# Fitting an antibody to the strands and loops of an H-type lectin domain

This site asks a binder to cover exposed aromatic rings and prolines while also satisfying the charged side chains and backbone groups between them. The target is an H-type lectin domain-containing protein from an unclassified Rhizobium, possibly just one domain of it, and the binder is an antibody Fv.

Target sequence: MLFKNSIQGGRIEVFSSEEGWTLSEGSGDRSYWKRLVFEREFMHAPFVTVSLSGLDASKDSNLRLVLGPHNITPFGFDMEIRTWADTTINYVALTWMAYEIVE

Starting Fv: VH: QVQLQQSGAELARPGASVKLSCKASGYTFTDSIINWVKQRTGQGLEWIGEITVRSGLKYYNEKFKGKATLTADKSSSTAYMQLSSLTSEDSAVYFCTRLEEEDPYYVPLLRYWGQGTLVTVSA VL: QAVVTQESALTTSPGETVTLTCRSSTGAVTERHGANWVQEKPDHLFTGLIGGTSNRFPGVPARFSGSLIGDKAALTITGAQTEDEAIYFCALYYKFEFVFGGGTKLTVL

Predicted structure:
């Protein structure tokens, strides 16, 4: 039905120049983390989806990427961009959506 | 069997720094969020901040920004809190407490507490 | 900043039911504040009792229960025991931060 007060979303672009970005060099498990704070608090911890909308990765290795929300609360969540092995990632764009189902 | 073992009492002079430790056992350390809490003698509890071990993300009570610094060492399963520029107001017992991510996403749970570390700042 | 308020002291008798409350200066306490109740016994022995408003931790006696009553979080001890004499703190969660109440000293006579 109506989700006006129960849905929020956004778009994030993260470049390799961002402080804390380790995905464009080295090897093994590497993650970039960012906390996202909702503009309006939800009544309960919402469902959150995180979707890839852009990517720049080196052609010299297999592409390996995981995106996900963590630590989801009514106030926000921690977003992870993870790679592993010899993968090099220089840029990620993602969209996220958070929602509650109201009855 | 979750245990949080805190370091021993500290005696310090004004202006010094101390680093408190909180060694975890009985669970996977990287699955935890470690919170630190201050209790002055005869007074209530103040939340200092948290560190999410897996991500390294840290959040501080505004009163403690610049006073407390939280870190974690995954290899030793130990969380640390450094208190800087000590004054008599920093004399207190300091506790670590462990949260774990709950399903569903999340209600933080303050179930497990360390035994506390007494910090005394002599005037 | 949020202020969390508790009764400073309450007195009860063995076998009686007593309810401790926890109020937020920001408005009604709801499930999103994830109220935690923590017991302090001598000497600085802290034990979590309840988190998420009503979720009793394993090993906590069944006489302890948590709920929302009106605009407040509540800890109810049904059939208080002499060993329940302690200080009880509530903690409310706001935007990734805990705020503790001042604590309620429960005396069981």
């Amino acid at each position: 039905m109506l989700f006006k007060n129960s849905i929020q979303g956004g778009r994030i672009e993260v470049f390799s120049s961002e402080e804390g970005w380790t995905l464009s060099e080295g090897s093994g498990d590497r993650s970039y983390w960012k906390r996202l704070v909702f503009e309006r608090e939800f009544m309960h911890a919402p469902f959150v989806t995180v979707s890839l909308s852009g990517l720049d990765a080196s052609k010299d290795s297999n592409l390996r990427l995981v995106l996900g929300p963590h630590n989801i609360t009514p106030f926000g969540f921690d977003m992870e961009i993870r790679t592993w092995a010899d993968t090099t990632i220089n840029y990620v764009a993602l969209t996220w959506m958070a929602y509650e189902i109201v009855e | 069997q979750v245990q949080l073992q805190q370091s021993g009492a500290e005696l310090a002079r004004p202006g010094a720094s101390v680093k408190l430790s909180c060694k975890a056992s009985g669970y996977t350390f990287t699955d935890s969020i470690i919170n630190w809490v201050k209790q002055r003698t005869g007074q209530g509890l103040e939340w200092i901040g948290e560190i999410t071990v897996r991500s390294g993300l840290k959040y501080y009570n505004e009163k403690f920004k610049g006073k407390a610094t939280l870190t974690a060492d995954k290899s030793s399963s130990t969380a640390y809190m450094q208190l800087s520029s000590l004054t008599s107001e920093d004399s207190a017992v300091y506790f670590c407490t462990r949260l774990e991510e709950e399903d569903p996403y999340y209600v933080p749970l303050l179930r497990y507490w360390g035994q506390g570390t007494l910090v005394t700042v002599s005037a | 900043q949020a202020v969390v308020t508790q009764e400073s002291a309450l007195t009860t008798s063995p076998g009686e039911t007593v309810t401790l409350t926890c109020r937020s200066s920001t408005g009604a306490v709801t499930e999103r504040h994830g109220a935690n109740w923590v017991q302090e016994k001598p000497d600085h022995l802290f034990t979590g009792l309840i988190g998420g408003t009503s979720n009793r931790f394993p090993g906590v006696p069944a006489r302890f229960s948590g709920s929302l009553i009106g605009d407040k979080a509540a800890l109810t001890i049904t059939g208080a025991q002499t060993e329940d004499e302690a200080i009880y703190f509530c903690a409310l969660y706001y935007k990734f931060e805990f705020v503790f109440g001042g604590g309620t000293k429960l005396t069981v006579l």

All structures and binding effects here are computed, with none measured. Numbering runs sequentially along each chain rather than following an antibody scheme. Binder residues are marked heavy or light, and all others belong to the target.

At the start, heavy CDR2 lies against the target's strand residues W33, R35 and D78. Heavy CDR3 reaches N71 and I72, while the light chain gathers around P74 and F75.

## Heavy CDR3 and the strand face

The first design pairs heavy Y105K with light E31G, and predicted affinity is about unchanged. The tyrosine rests on I72, whereas the lysine only grazes A45. Light position 31 has no lasting contact either way. The starting Fv remains the parent, meaning the best design so far, on which each new one is built.

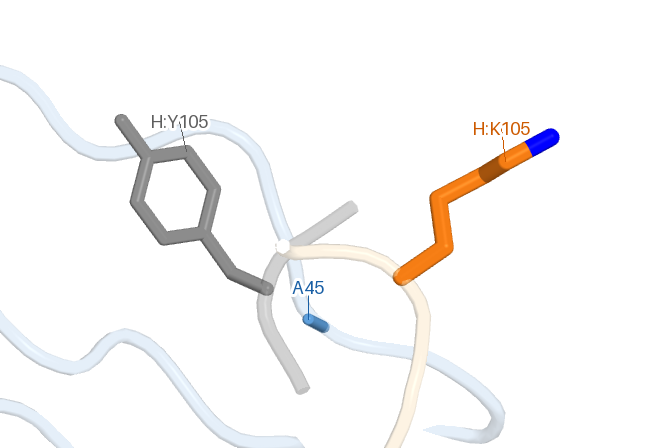
Heavy Y105K near target A45, with the old binder overlaid on the new pose, the old side chain gray, the new one orange and the target blue. Each close-up shows one of several predicted models, with close polar atoms joined by dashes; only those that persist from model to model count as bonds in the text.

Heavy P104R alone also leaves predicted binding much the same. Unlike the proline, the arginine reaches the target, at H44. The pose shifts and heavy L57 meets R35, but these contacts bring no clear gain, and the mutation is not kept.

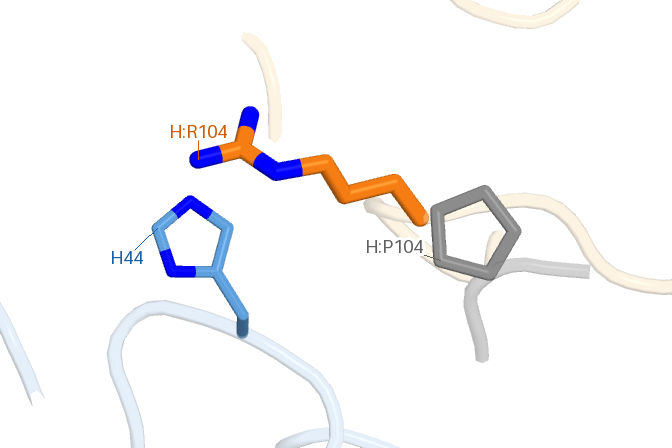
Heavy P104R beside target H44, with the old binder overlaid on the new pose.

Heavy E50P with heavy Y59L is predicted to weaken binding greatly. In the parent, the glutamate forms a salt bridge with R35, and the tyrosine lies against that arginine and hydrogen-bonds to it. The mutant has no reliable pose and is dropped. Losing two polar partners of R35 is a plausible cause, though proline may also distort the backbone.

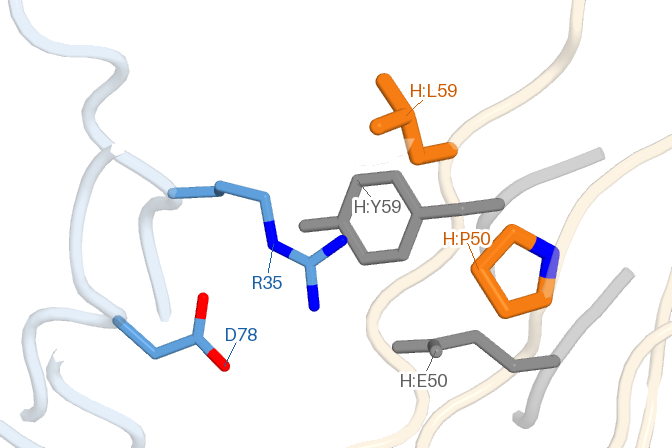
Heavy Y59L and heavy E50P with target R35 and D78.

With heavy Y105W and light Y93W, predicted affinity decreases, so the parent stays. The tyrosines sit against I72 and F75 respectively, and the double mutant cannot be placed with confidence. One or both indoles may be too bulky.

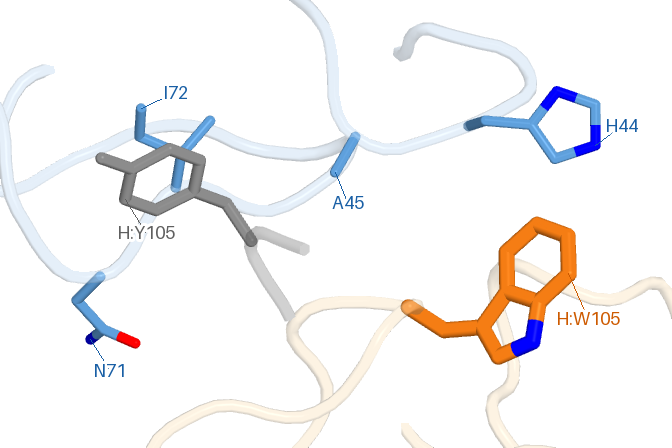
Heavy Y105W overlaid on the earlier pose, with target H44, A45, N71 and I72.

## Along the loop from N71 to F75

Light G34Y is predicted to strengthen binding greatly. Glycine makes no stable contact, while tyrosine settles against P74. Aromatic faces pair well with proline rings, so the new side chain probably fills unused space with a favorable contact. This design becomes the parent.

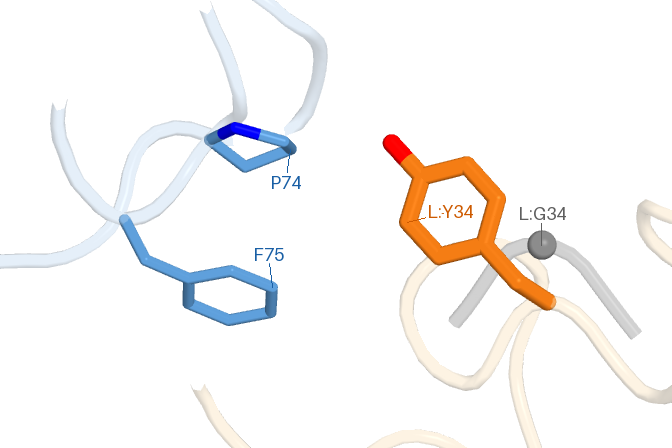
Light G34Y with target P74 and F75.

Heavy T52S makes little predicted difference and is left behind. Both side chains merely brush N71, suggesting that the threonine methyl does little here.

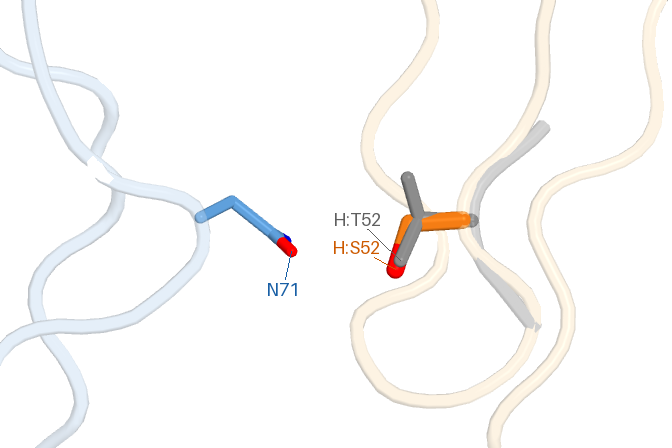
Heavy T52S beside target N71.

Predicted affinity decreases sharply with heavy R54P plus heavy P104R, and neither is kept. In this parent, heavy R54 lies on W33, and heavy P104 now touches I72 and makes backbone hydrogen bonds with N71 and I72. The mutant gives no trustworthy pose. Since heavy P104R is tolerated in the starting Fv, suspicion falls on heavy R54P, which could uncover W33 or bend CDR2, but it is not tested alone.

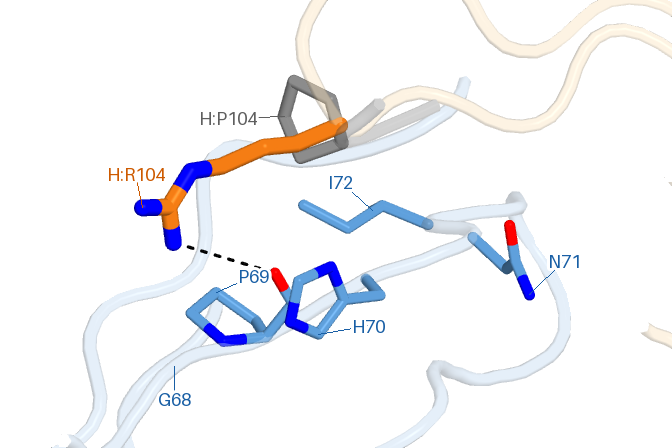
Heavy P104R with target G68 through I72.

Light R32Y is predicted to weaken binding and is rejected. The arginine forms a salt bridge with E41 and lies along M43 and P74. Tyrosine keeps P74 but otherwise meets H44 and A45, and light Y34 loses its own P74 contact. Either that loss or the missing charge pair could be responsible.

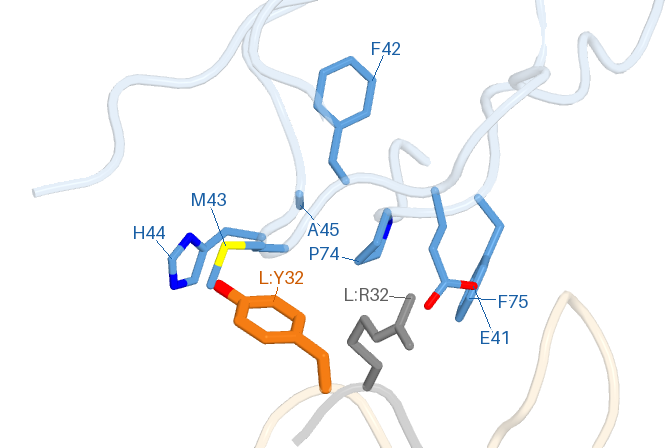
Light R32Y with target E41 through A45, P74 and F75.

When heavy P104R comes with light T30A, predicted affinity increases, and both pass into the parent. The arginine retains the backbone pairing with N71 and I72, leans on H70 and hydrogen-bonds to the P69 backbone. Heavy E101 replaces heavy D103 as a hydrogen-bond partner of H70, and its bond to N71 moves to that residue's backbone. Light position 30 has no persistent contact before or after. The reorganized network is an appealing explanation, but heavy P104R alone is neutral in the starting Fv, and an indirect effect of light T30A remains possible.

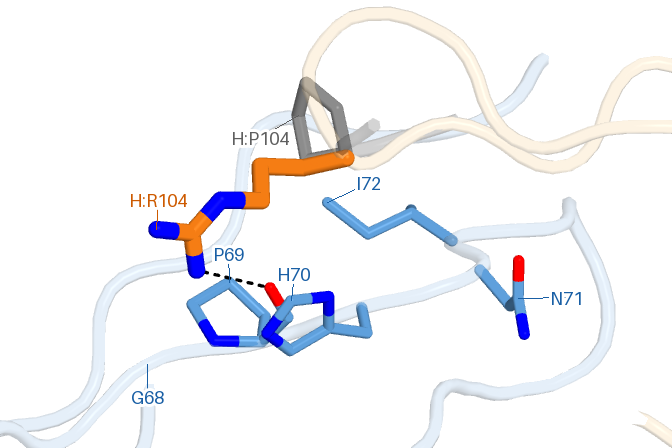
Heavy P104R alongside target G68, P69, H70, N71 and I72.

## The patch around F75 and E41

Light F96V causes a large decrease in predicted affinity. Phenylalanine spans R35, V37, F75 and G76, whereas valine scarcely reaches R35, and light Y93 also loses T73. Hydrophobicity alone seems insufficient without the ring's reach and flat surface. The parent keeps its phenylalanine.

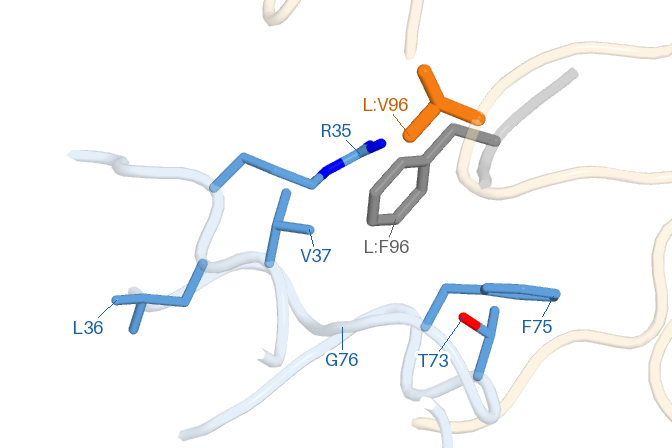
Light F96V with target R35, L36, V37, T73, F75 and G76.

Combining heavy Y106K and light R32Y leaves predicted affinity level, and the parent stands. The lysine preserves contact with N71 and T73 and the backbone bond to I72, although its charge sits near the positive R35. This time light Y32 hydrogen-bonds to E41 and covers M43, P74 and F75, which may compensate for the salt bridge. Elsewhere, light Y94 gains F75, while heavy Y59 loses its packing against R35 and light Y93 loses T73.

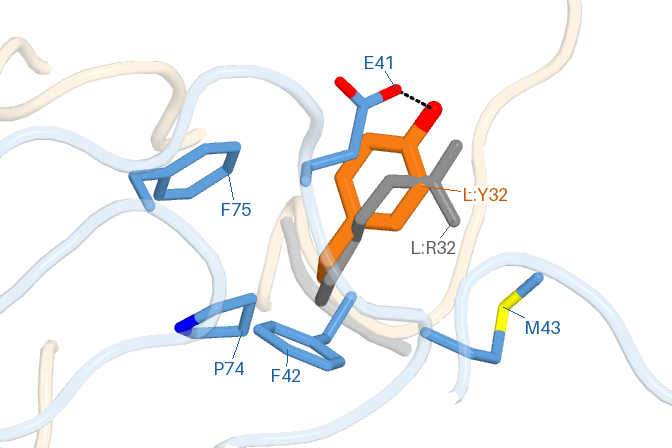
Light R32Y with target E41, F42, M43, P74 and F75.

## The heavy chain around H70 and N71

Heavy I33L with heavy L99A is predicted to strengthen binding, giving a new parent. Isoleucine only skims N71, while leucine, branching farther from the backbone, rests against it. Light Y94 also picks up F75. Heavy position 99 makes no regular target contact in either form, so any effect there is probably indirect. The two contributions cannot be separated.

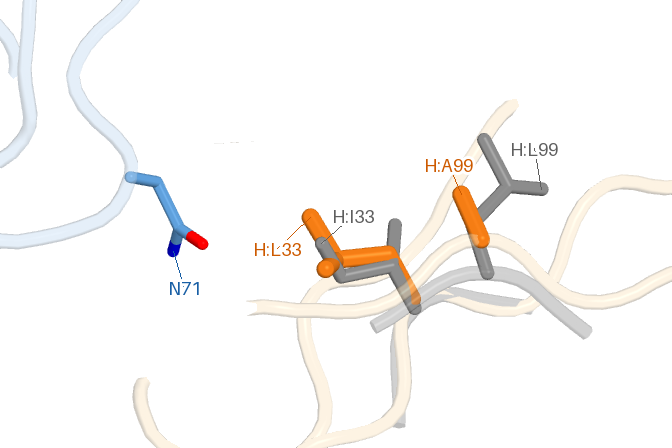
Heavy I33L and heavy L99A with target N71.

Predicted binding holds steady with heavy R104N and light Y94K, which are not adopted. Asparagine gives up the hydrogen bonds to P69 and H70 but touches P69 and keeps the backbone pairing with N71 and I72. Heavy R54 loses H70, and the lysine takes over the tyrosine's F75 contact. The arginine side chain at heavy 104 therefore looks dispensable in this setting.

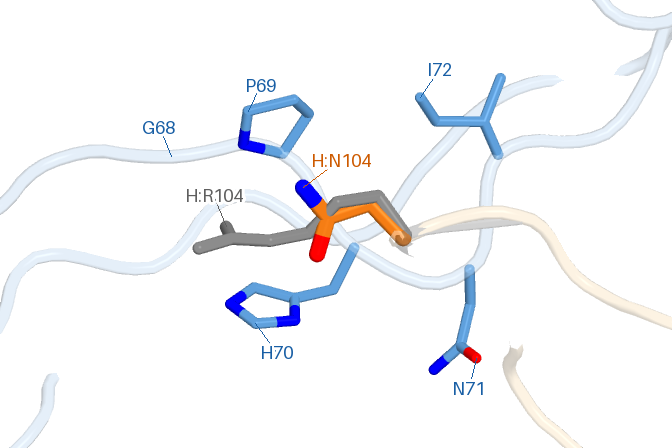
Heavy R104N with target G68 through I72.

Heavy T52A plus heavy Y105F has no appreciable effect on predicted affinity, so the parent is unchanged. Heavy position 52 remains marginal. Phenylalanine still covers A45 and I72 but cannot hydrogen-bond to the P46 backbone, suggesting that the hydroxyl adds little.

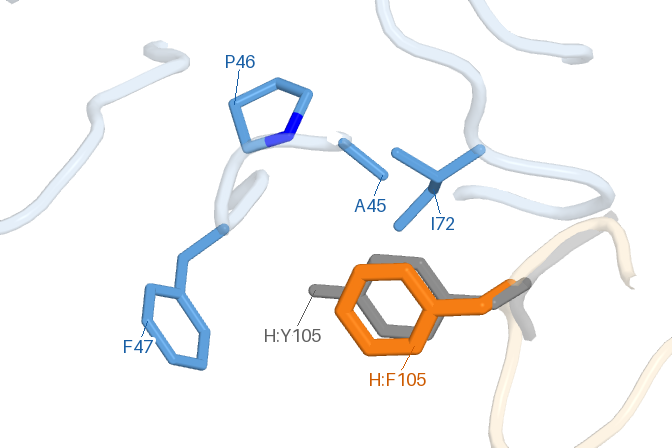
Heavy Y105F with target A45, P46, F47 and I72.

Heavy L33D and heavy E101K together are predicted to weaken binding severely, and are discarded. Aspartate hardly reaches N71. Lysine hydrogen-bonds to N71 but loses the glutamate's bonds to H70 and the N71 backbone, and heavy R54 also leaves H70. Lost packing, a poorly accommodated new charge and the abandoned histidine could each contribute.

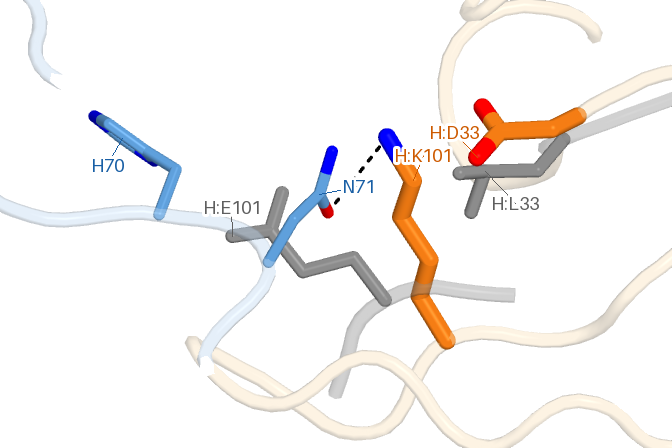
Heavy E101K and heavy L33D with target H70 and N71.

For heavy L33Y with heavy R104W, predicted affinity decreases steeply, and the parent is retained. Tyrosine still meets N71, and tryptophan keeps the H70 packing and backbone pairing. However, the arginine's hydrogen bonds to P69 and H70 vanish, and both heavy R54 and heavy E101 lose H70. The design containing heavy R104N tolerates several of these losses, so displacement of heavy E101 by the added bulk is a likelier explanation.

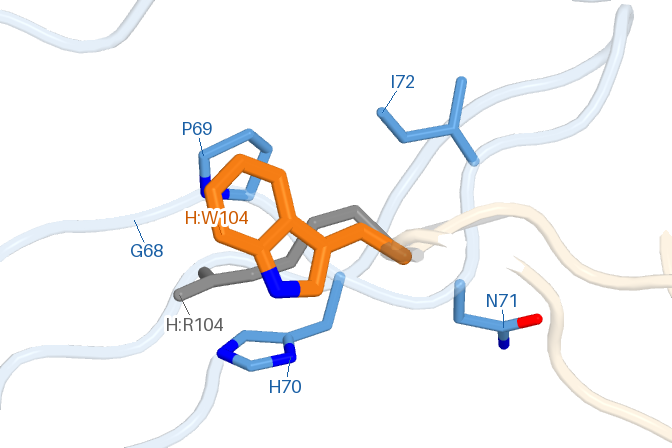
Heavy R104W with target G68 through I72.

## What the site asks of a binder

The best design overall carries heavy I33L, L99A and P104R with light T30A and G34Y, and its predicted affinity is far higher than that of the starting Fv.

Final Fv: VH: QVQLQQSGAELARPGASVKLSCKASGYTFTDSLINWVKQRTGQGLEWIGEITVRSGLKYYNEKFKGKATLTADKSSSTAYMQLSSLTSEDSAVYFCTRAEEEDRYYVPLLRYWGQGTLVTVSA VL: QAVVTQESALTTSPGETVTLTCRSSTGAVAERHYANWVQEKPDHLFTGLIGGTSNRFPGVPARFSGSLIGDKAALTITGAQTEDEAIYFCALYYKFEFVFGGGTKLTVL

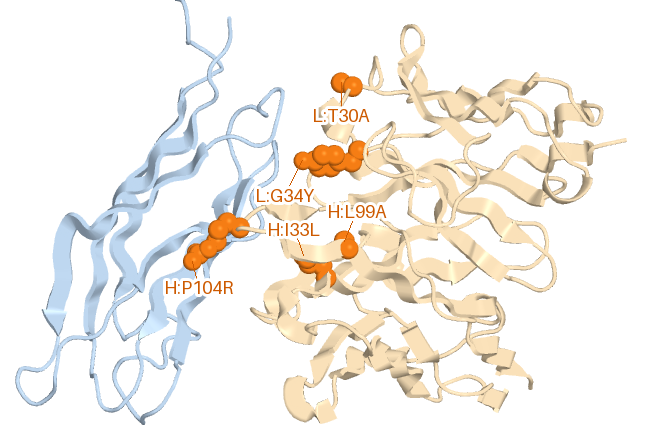
The final complex, with the target pale blue, the binder pale orange and side chains that differ from the start as orange spheres.

The predictions most clearly favor aromatic cover for the P74 and F75 patch: tyrosine at light 34 and phenylalanine at light 96, each supported by a single mutation. Light 32 favors arginine facing E41, with tyrosine tolerated only in the design where it reaches that glutamate.

On the heavy chain, the evidence comes mostly from paired mutations. The favored arrangement has heavy L33 against N71, heavy E101 bonded to H70, and heavy 104 and 106 pairing with the target backbone around I72. Heavy R54 covers W33, and heavy Y59 engages R35. There appears to be some freedom in the side chains at heavy 52, 105 and 106.

The predictions argue against shrinking light F96, and against the tested combinations that put proline into heavy CDR2, add or reverse charges beside H70 and N71, or crowd this target loop with larger rings.